Sequence edits to a minibinder against a YokE-like PH domain

The target is a YokE-like PH domain-containing protein from an Oscillospiraceae bacterium.

Target sequence: MMTFKKYCEENNLDQNKALEIVVSSDEGVLATRGAFTGYFAEITDTSMICTNDKLGIRKELPFADFNAAEFAISNGYLWIKCVVNGKFFAFNTTRKAWGAPAGKLLIQKISEKITIENMKDHEHYMGKWFFIYMWK

Starting binder: GLTLDEAIERNGKELGKAIDEVLKKYDKKNFMISFPYEDEEDGEEKIANFFFTRKQLKQLYDRIYRKFLA

The predicted pose of the binder on its target:
């Protein structure tokens, strides 16, 4: 499998605008139902572009097509669960990646179009200038 | 990007009250605090996320309390 650095170099991508993700989605978005599949994600001004070279998949998910989003904790990872053009799309990455520039940018871009809701199954606090998410 | 120290300075009084409430009301062990902010370099709105265990959040509360709520 190609490394993230090599992926960015070969595709002339800004490492601050790309990250590795694991995806679960409805058929026809990025994944077979019930499967978790790795992708490289590029974050542009308008879209999240997900690529898996081994499967030959490249899918552009315009941020304008995001209808709903929610943070969730599953299998020990923090996920964003989304509805994109009426279809389920969820992804996670590592704690380090969420805190890095690309993870922050992705959250920001999704948040520009819709509110990312609090985790429904976990207690949360919503402040004026911050959110506290909590679990387990 | 926004550092935790900068986020605390910006929101310290409200943040401290929220952390105190969360720690008192809930028996949770894992926390993420999300801060929207405007990036000074490009003027764009961004989000900073910080992760804490319960022990780390208690330590953060003690720091904030001394500075903003004492």
């Amino acid at each position: 499998m190609m490394t993230f650095k090599k992926y960015c170099e070969e595709n002339n991508l800004d490492q601050n605008k790309a990250l590795e993700i694991v995806v679960s989605s409805d058929e026809g978005v990025l994944a077979t139902r019930g499967a978790f599949t790795g992708y490289f994600a590029e974050i542009t001004d308008t879209s999240m572009i997900c690529t898996n070279d081994k499967l030959g998949i490249r899918k552009e998910l315009p941020f304008a097509d995001f209808n709903a989003a929610e943070f969730a904790i599953s299998n020990g990872y923090l996920w964003i669960k989304c509805v994109v053009n009426g279809k389920f799309f969820a992804f996670n990455t590592t704690r380090k990646a969420w805190g890095a520039p690309a993870g922050k940018l992705l959250i920001q871009k999704i948040s520009e179009k819709i509110t990312i809701e609090n985790m429904k199954d976990h207690e949360h606090y919503m402040g004026k200038w911050f959110f506290i998410y909590m679990w387990k | 990007g926004l550092t935790l120290d900068e986020a605390i300075e910006r929101n310290g009084k409200e943040l401290g009250k929220a952390i105190d409430e969360v720690l008192k009301k809930y028996d949770k062990k894992n926390f993420m605090i999300s801060f929207p902010y405007e990036d000074e370099e490009d003027g764009e709105e961004k989000i900073a996320n910080f992760f804490f265990t319960r022990k780390q959040l208690k330590q953060l509360y003690d720091r904030i309390y001394r500075k903003f709520l004492a």

All structures and binding changes described here were computed, not measured.

1. Lys29→Gln, in the binder's first strand, left predicted binding about the same. Lysine had only grazed the target's Trp135 and Lys136, while glutamine lay against Lys136 and made a backbone hydrogen bond with it. The extra contact brought no clear benefit, so the starting design remained the baseline.

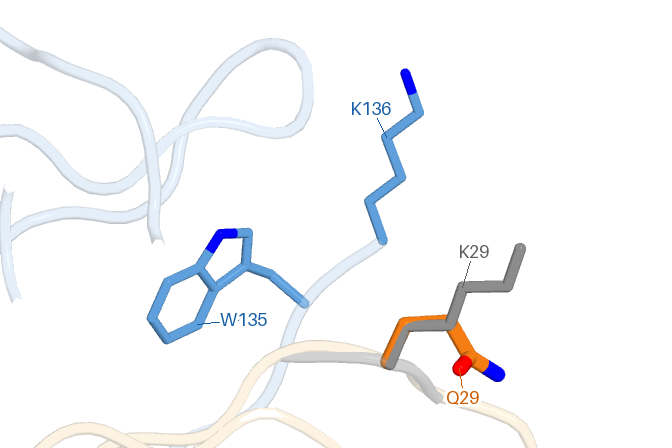
Lys29→Gln near target Trp135 and Lys136, with the old side chain overlaid in gray, the new one in orange and target residues in blue. Each close-up shows one of several predicted models, with close polar atoms joined by dashes; a bond that most other predictions lack is treated as absent in the text.

2. Tyr26→Lys, in the loop after the first helix, gave a large predicted gain and became the baseline. Tyrosine had rested on the target's Glu123 and Met134, whereas lysine made no lasting contact. Instead, binder Lys25 formed a salt bridge with Glu123, and binder Lys29 made a backbone hydrogen bond with target Trp135. Removing the ring may have let its neighbors settle into better positions.

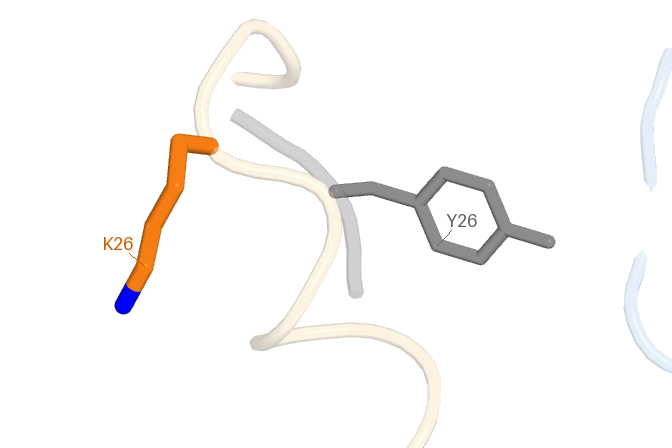
Lys26 overlaid on the earlier Tyr26, with no target residue near enough to show.

3. Met32→Trp, in the first strand, ranked lower. Tryptophan preserved the backbone hydrogen bond to target Tyr133 and the packing against Tyr133 and Trp135, but lost methionine's contact with Phe71. A rigid double ring probably fits less well among these aromatic residues than a slimmer side chain.

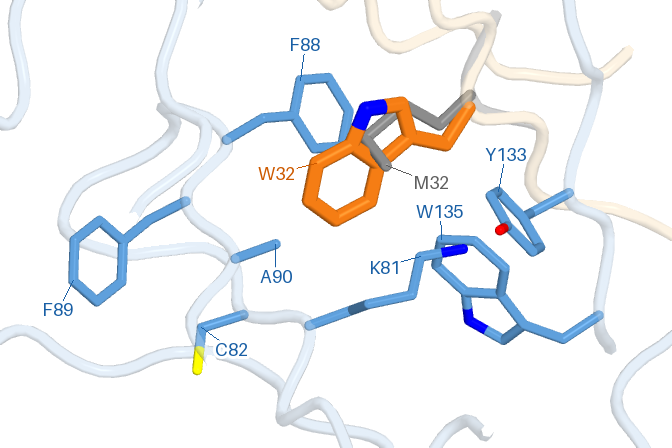
Met32→Trp, overlaid, near target Tyr133, Trp135 and Phe88.

4. Lys29→Asp with Asn49→Val made a poorer predicted binder. Aspartate retained the backbone bond to target Trp135. In the second strand, position 49 traded its contact with target Phe71 for one with Ile107, and binder Pro36 came away from target Phe131. Either the charge reversal or the loss of asparagine's polar group could be responsible.

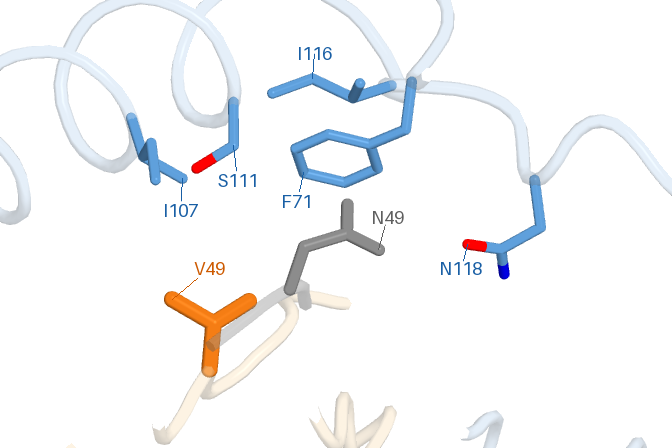
Asn49→Val among target Phe71, Ile107 and Ser111.

5. For Phe31→Asp with Asn49→Val, the predicted effect was strongly negative. The complex could no longer be placed with confidence, so there were no reliable new contacts to compare. Binder Phe31 had lain against target Met134, and a charge on that hydrophobic patch is a plausible cause, although this trial did not separate the two edits.

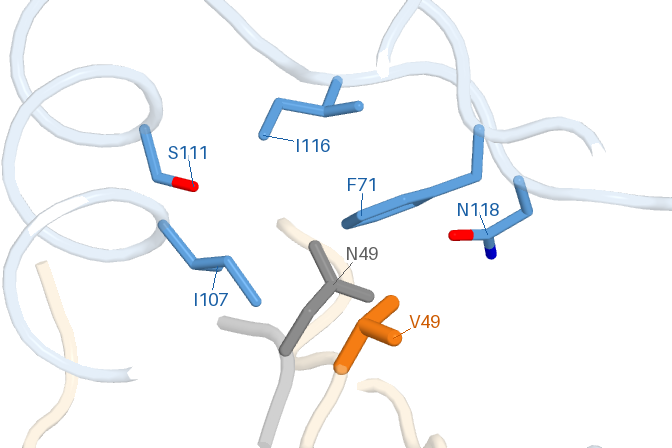
Asn49→Val laid onto the earlier pose, near target Phe71, Ile107 and Ser111.

6. Ala18→Leu with Asp27→Met produced a predicted loss. In the first helix, alanine had touched both Tyr125 and Phe130 of the target, but leucine reached only Phe130. Loop position 27 stayed at the fringe of target Lys136, and binder Lys25 lost its salt bridge to Glu123. The larger leucine may have nudged the helix out of a close fit.

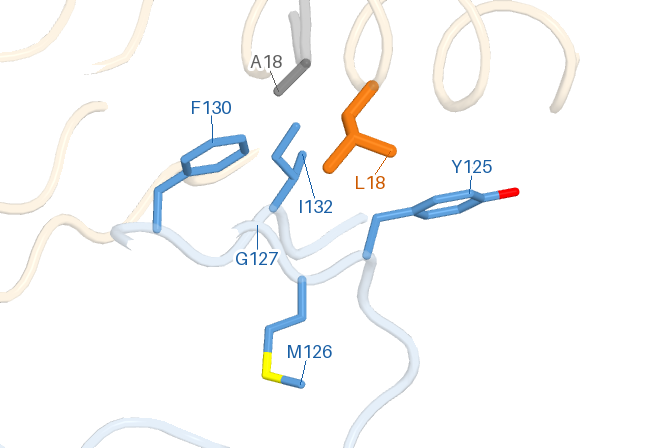
Ala18→Leu beside target Tyr125, Phe130 and Ile132.

7. Phe35→Val with Phe51→Ile ranked below the baseline. Valine, in the first strand, only brushed target Phe130, which the ring had packed against. In the second strand, Phe51 had spanned the target's Arg95, Trp98, Gly99 and Trp135, and isoleucine held only Trp98. Both replacements were hydrophobic but apparently too short to cover the same surface.

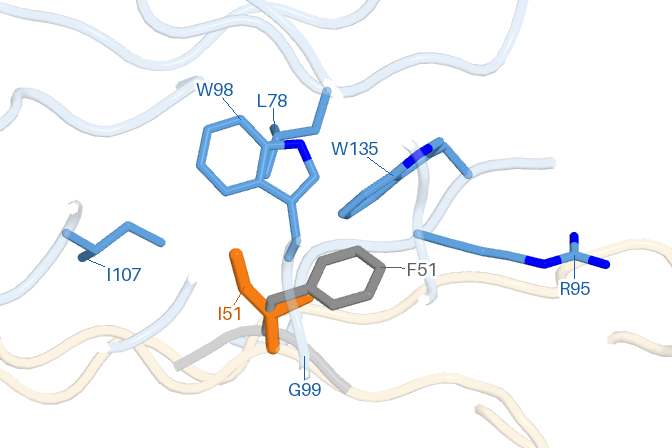
Phe51→Ile near target Arg95, Trp98, Gly99 and Trp135.

8. Gln56→Glu, in the second helix, had a negative predicted effect. Glutamine had sat against target Gly99 and hydrogen bonded to its backbone, while glutamate found no stable partner. The two are similar in size, but glutamate cannot donate a hydrogen bond to a backbone carbonyl, which likely explains the loss.

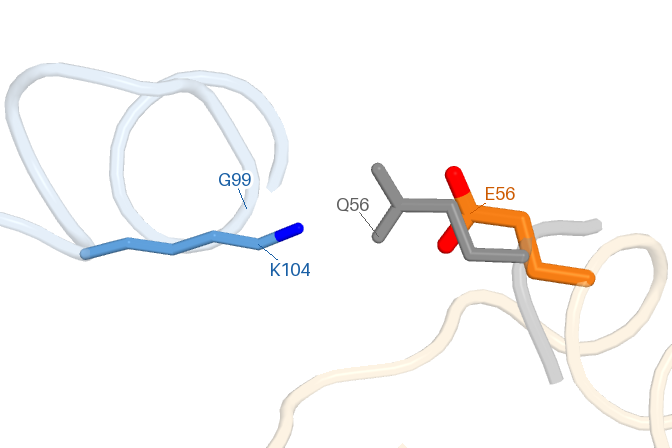
Gln56→Glu near target Gly99 and Lys104.

9. Asn30→Lys, at the beginning of the first strand, was a poorer predicted binder. Lysine kept the backbone pairing with target Trp135 and added a salt bridge to Glu70, but gave up asparagine's hydrogen bond to the Lys136 backbone. The binder also shifted, pulling its Met32 and Asn49 off target Phe71. The new charge pair seemingly did not make up for that disruption.

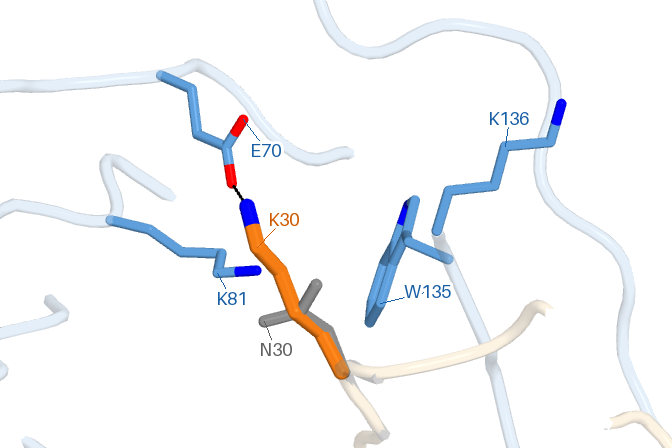
Asn30→Lys, overlaid, with target Glu70, Trp135 and Lys136.

10. Glu14→Ile together with Lys25→His led to a predicted loss. Isoleucine, in the first helix, still touched target Phe130 but could not make glutamate's hydrogen bond to the Lys128 backbone. Histidine stayed on target Met134 without the salt bridge to Glu123, as expected for a shorter, mostly neutral side chain. Either missing polar interaction could have mattered.

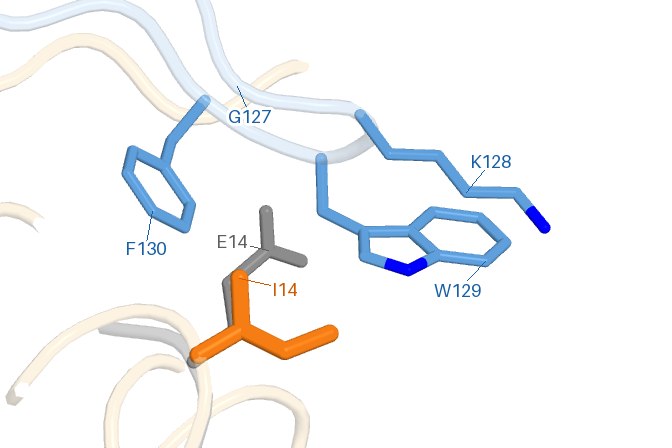
Glu14→Ile beside target Lys128, Trp129 and Phe130.

11. Asn11→Tyr with Gln56→Glu ranked lower. In the first helix, tyrosine packed against the target's Trp129 and Phe130, which asparagine had hardly reached. Glutamate again lost the bond to target Gly99, and binder Phe51 left target Arg95 and Trp135 for Leu78 and Ile107. Since Gln56→Glu had been unfavorable alone, it may have masked any benefit from the tyrosine.

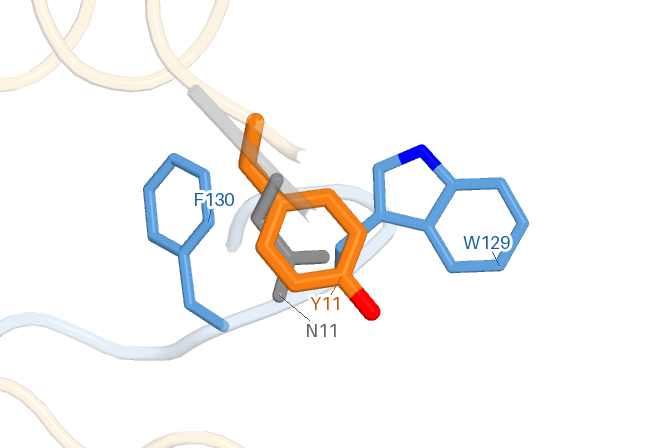
Asn11→Tyr next to target Trp129 and Phe130.

12. Asn11→Tyr with Asp20→Leu gave a predicted gain, and both edits joined the baseline. Tyrosine again met target Trp129 and Phe130, and binder Asn30 gained a hydrogen bond to the backbone of target Trp135. Position 20 had no persistent target contact before or after. Aromatic packing is an appealing explanation, but leucine also favors helices more than aspartate does, so the credit cannot be assigned.

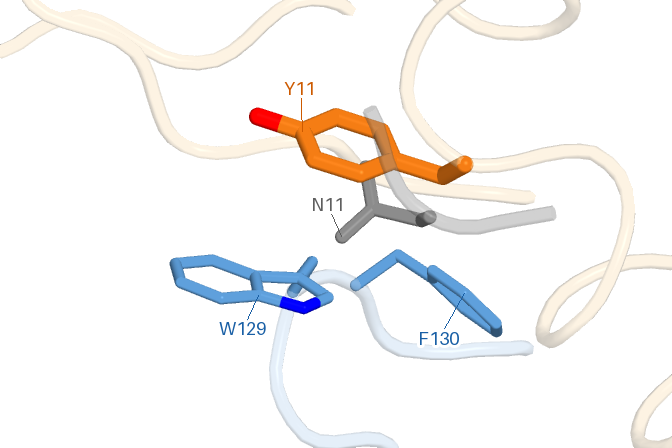
Asn11→Tyr with target Trp129 and Phe130.

13. Phe31→Ala with Asn49→Gln caused a large predicted loss. Alanine still touched target Met134, but the binder moved. Asn49 had contacted target Phe71 and hydrogen bonded to Ser111, whereas glutamine ended up at the target's Val22 and Ser24. Both trials that removed Phe31 fared very badly, suggesting that its ring helps seat the strand, though both also changed Asn49.

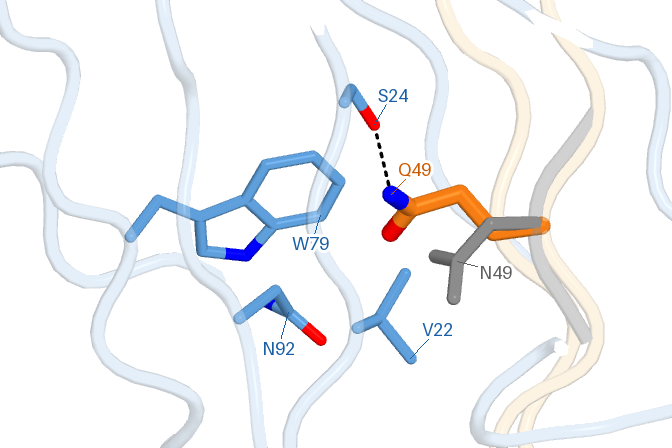
Asn49→Gln, overlaid, near target Val22, Ser24 and Trp79.

14. Met32→Leu with Arg63→Glu ranked higher and became the baseline. Leucine kept methionine's packing on target Phe71, Tyr133 and Trp135, along with the backbone bond to Tyr133. Position 63, in the second helix, stayed clear of the target, and binder Tyr11 lost touch with target Phe130. These contacts do not explain the gain, which could have come from either edit.

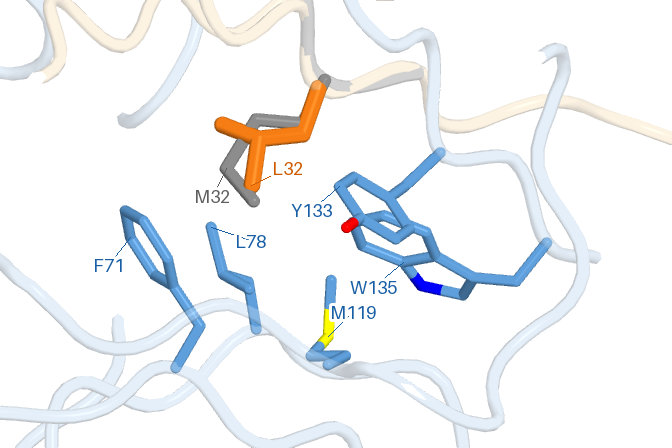
Met32→Leu among target Phe71, Tyr133 and Trp135.

15. With Asn49→Pro and Phe52→Met, the predicted effect was strongly negative. The binder shifted, and position 49 left target Phe71 and Ser111 for target Phe36 and Trp79. Methionine lost even the faint contact that Phe52 had with target Lys104. Proline lacks a backbone NH and may have distorted the second strand, while losing the ring could have weakened the binder's own packing.

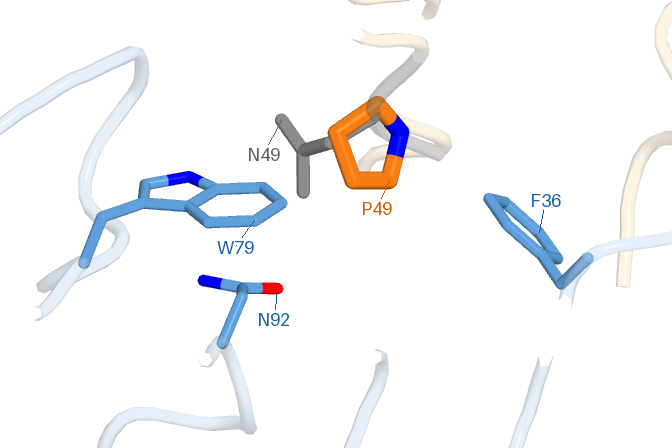
Asn49→Pro, overlaid, near target Phe36, Trp79 and Asn92.

16. Glu14→Ala with Leu32→Pro ranked far lower. Alanine touched target Trp129 and Phe130 but lost the hydrogen bond that glutamate had by then formed with Trp129. Proline retained a backbone bond to target Tyr133, yet exchanged Phe71 for Ser74. The pose changed, and binder Asn30 lost hydrogen bonds to the backbone of target Trp135 and Lys136. Proline plausibly strained the pairing strand, though its effect was not isolated.

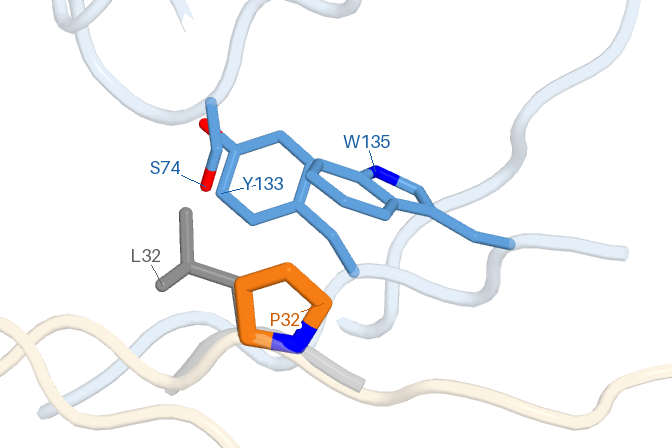
Leu32→Pro, overlaid, with target Ser74, Tyr133 and Trp135.

The best design came from trial 14 and carried Asn11→Tyr, Asp20→Leu, Tyr26→Lys, Met32→Leu and Arg63→Glu. It was a far better predicted binder than the start, with a confidently modelled interface.

Final binder: GLTLDEAIERYGKELGKAILEVLKKKDKKNFLISFPYEDEEDGEEKIANFFFTRKQLKQLYDEIYRKFLA

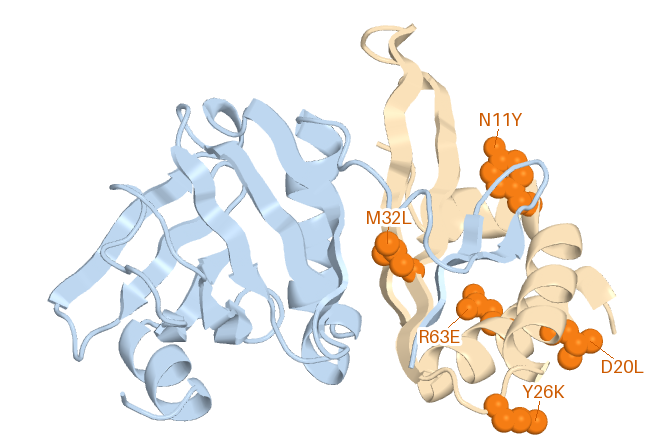
The final complex, with the target in pale blue, the binder in pale orange and the changed side chains as orange spheres.

For this target, the predictions favor a binder strand, residues 29 to 34, that pairs with the target's backbone from Phe131 to Trp135. That strand did best with Asn30 bonding to the target's end, Phe31 on target Ile132 and Met134, and leucine or methionine at 32 reaching target Phe71. Aromatic rings at binder positions 11, 35 and 51 suit target Trp129, Phe130 and the Trp98/Trp135 patch, respectively, with a small residue at 18 against Tyr125. Several of these preferences rest on paired edits and are tentative.

Around this core, the predictions favor binder Lys25 and Lys28 facing target Glu123, Glu14 bonding near Trp129, Asn49 at Ser111 and Gln56 at Gly99. They also prefer lysine to tyrosine at binder position 26. The edits to avoid, on this computed evidence, are tryptophan at 32, lysine at 30 and glutamate at 56, and probably also proline at 32 or 49 and a small or charged residue at 31.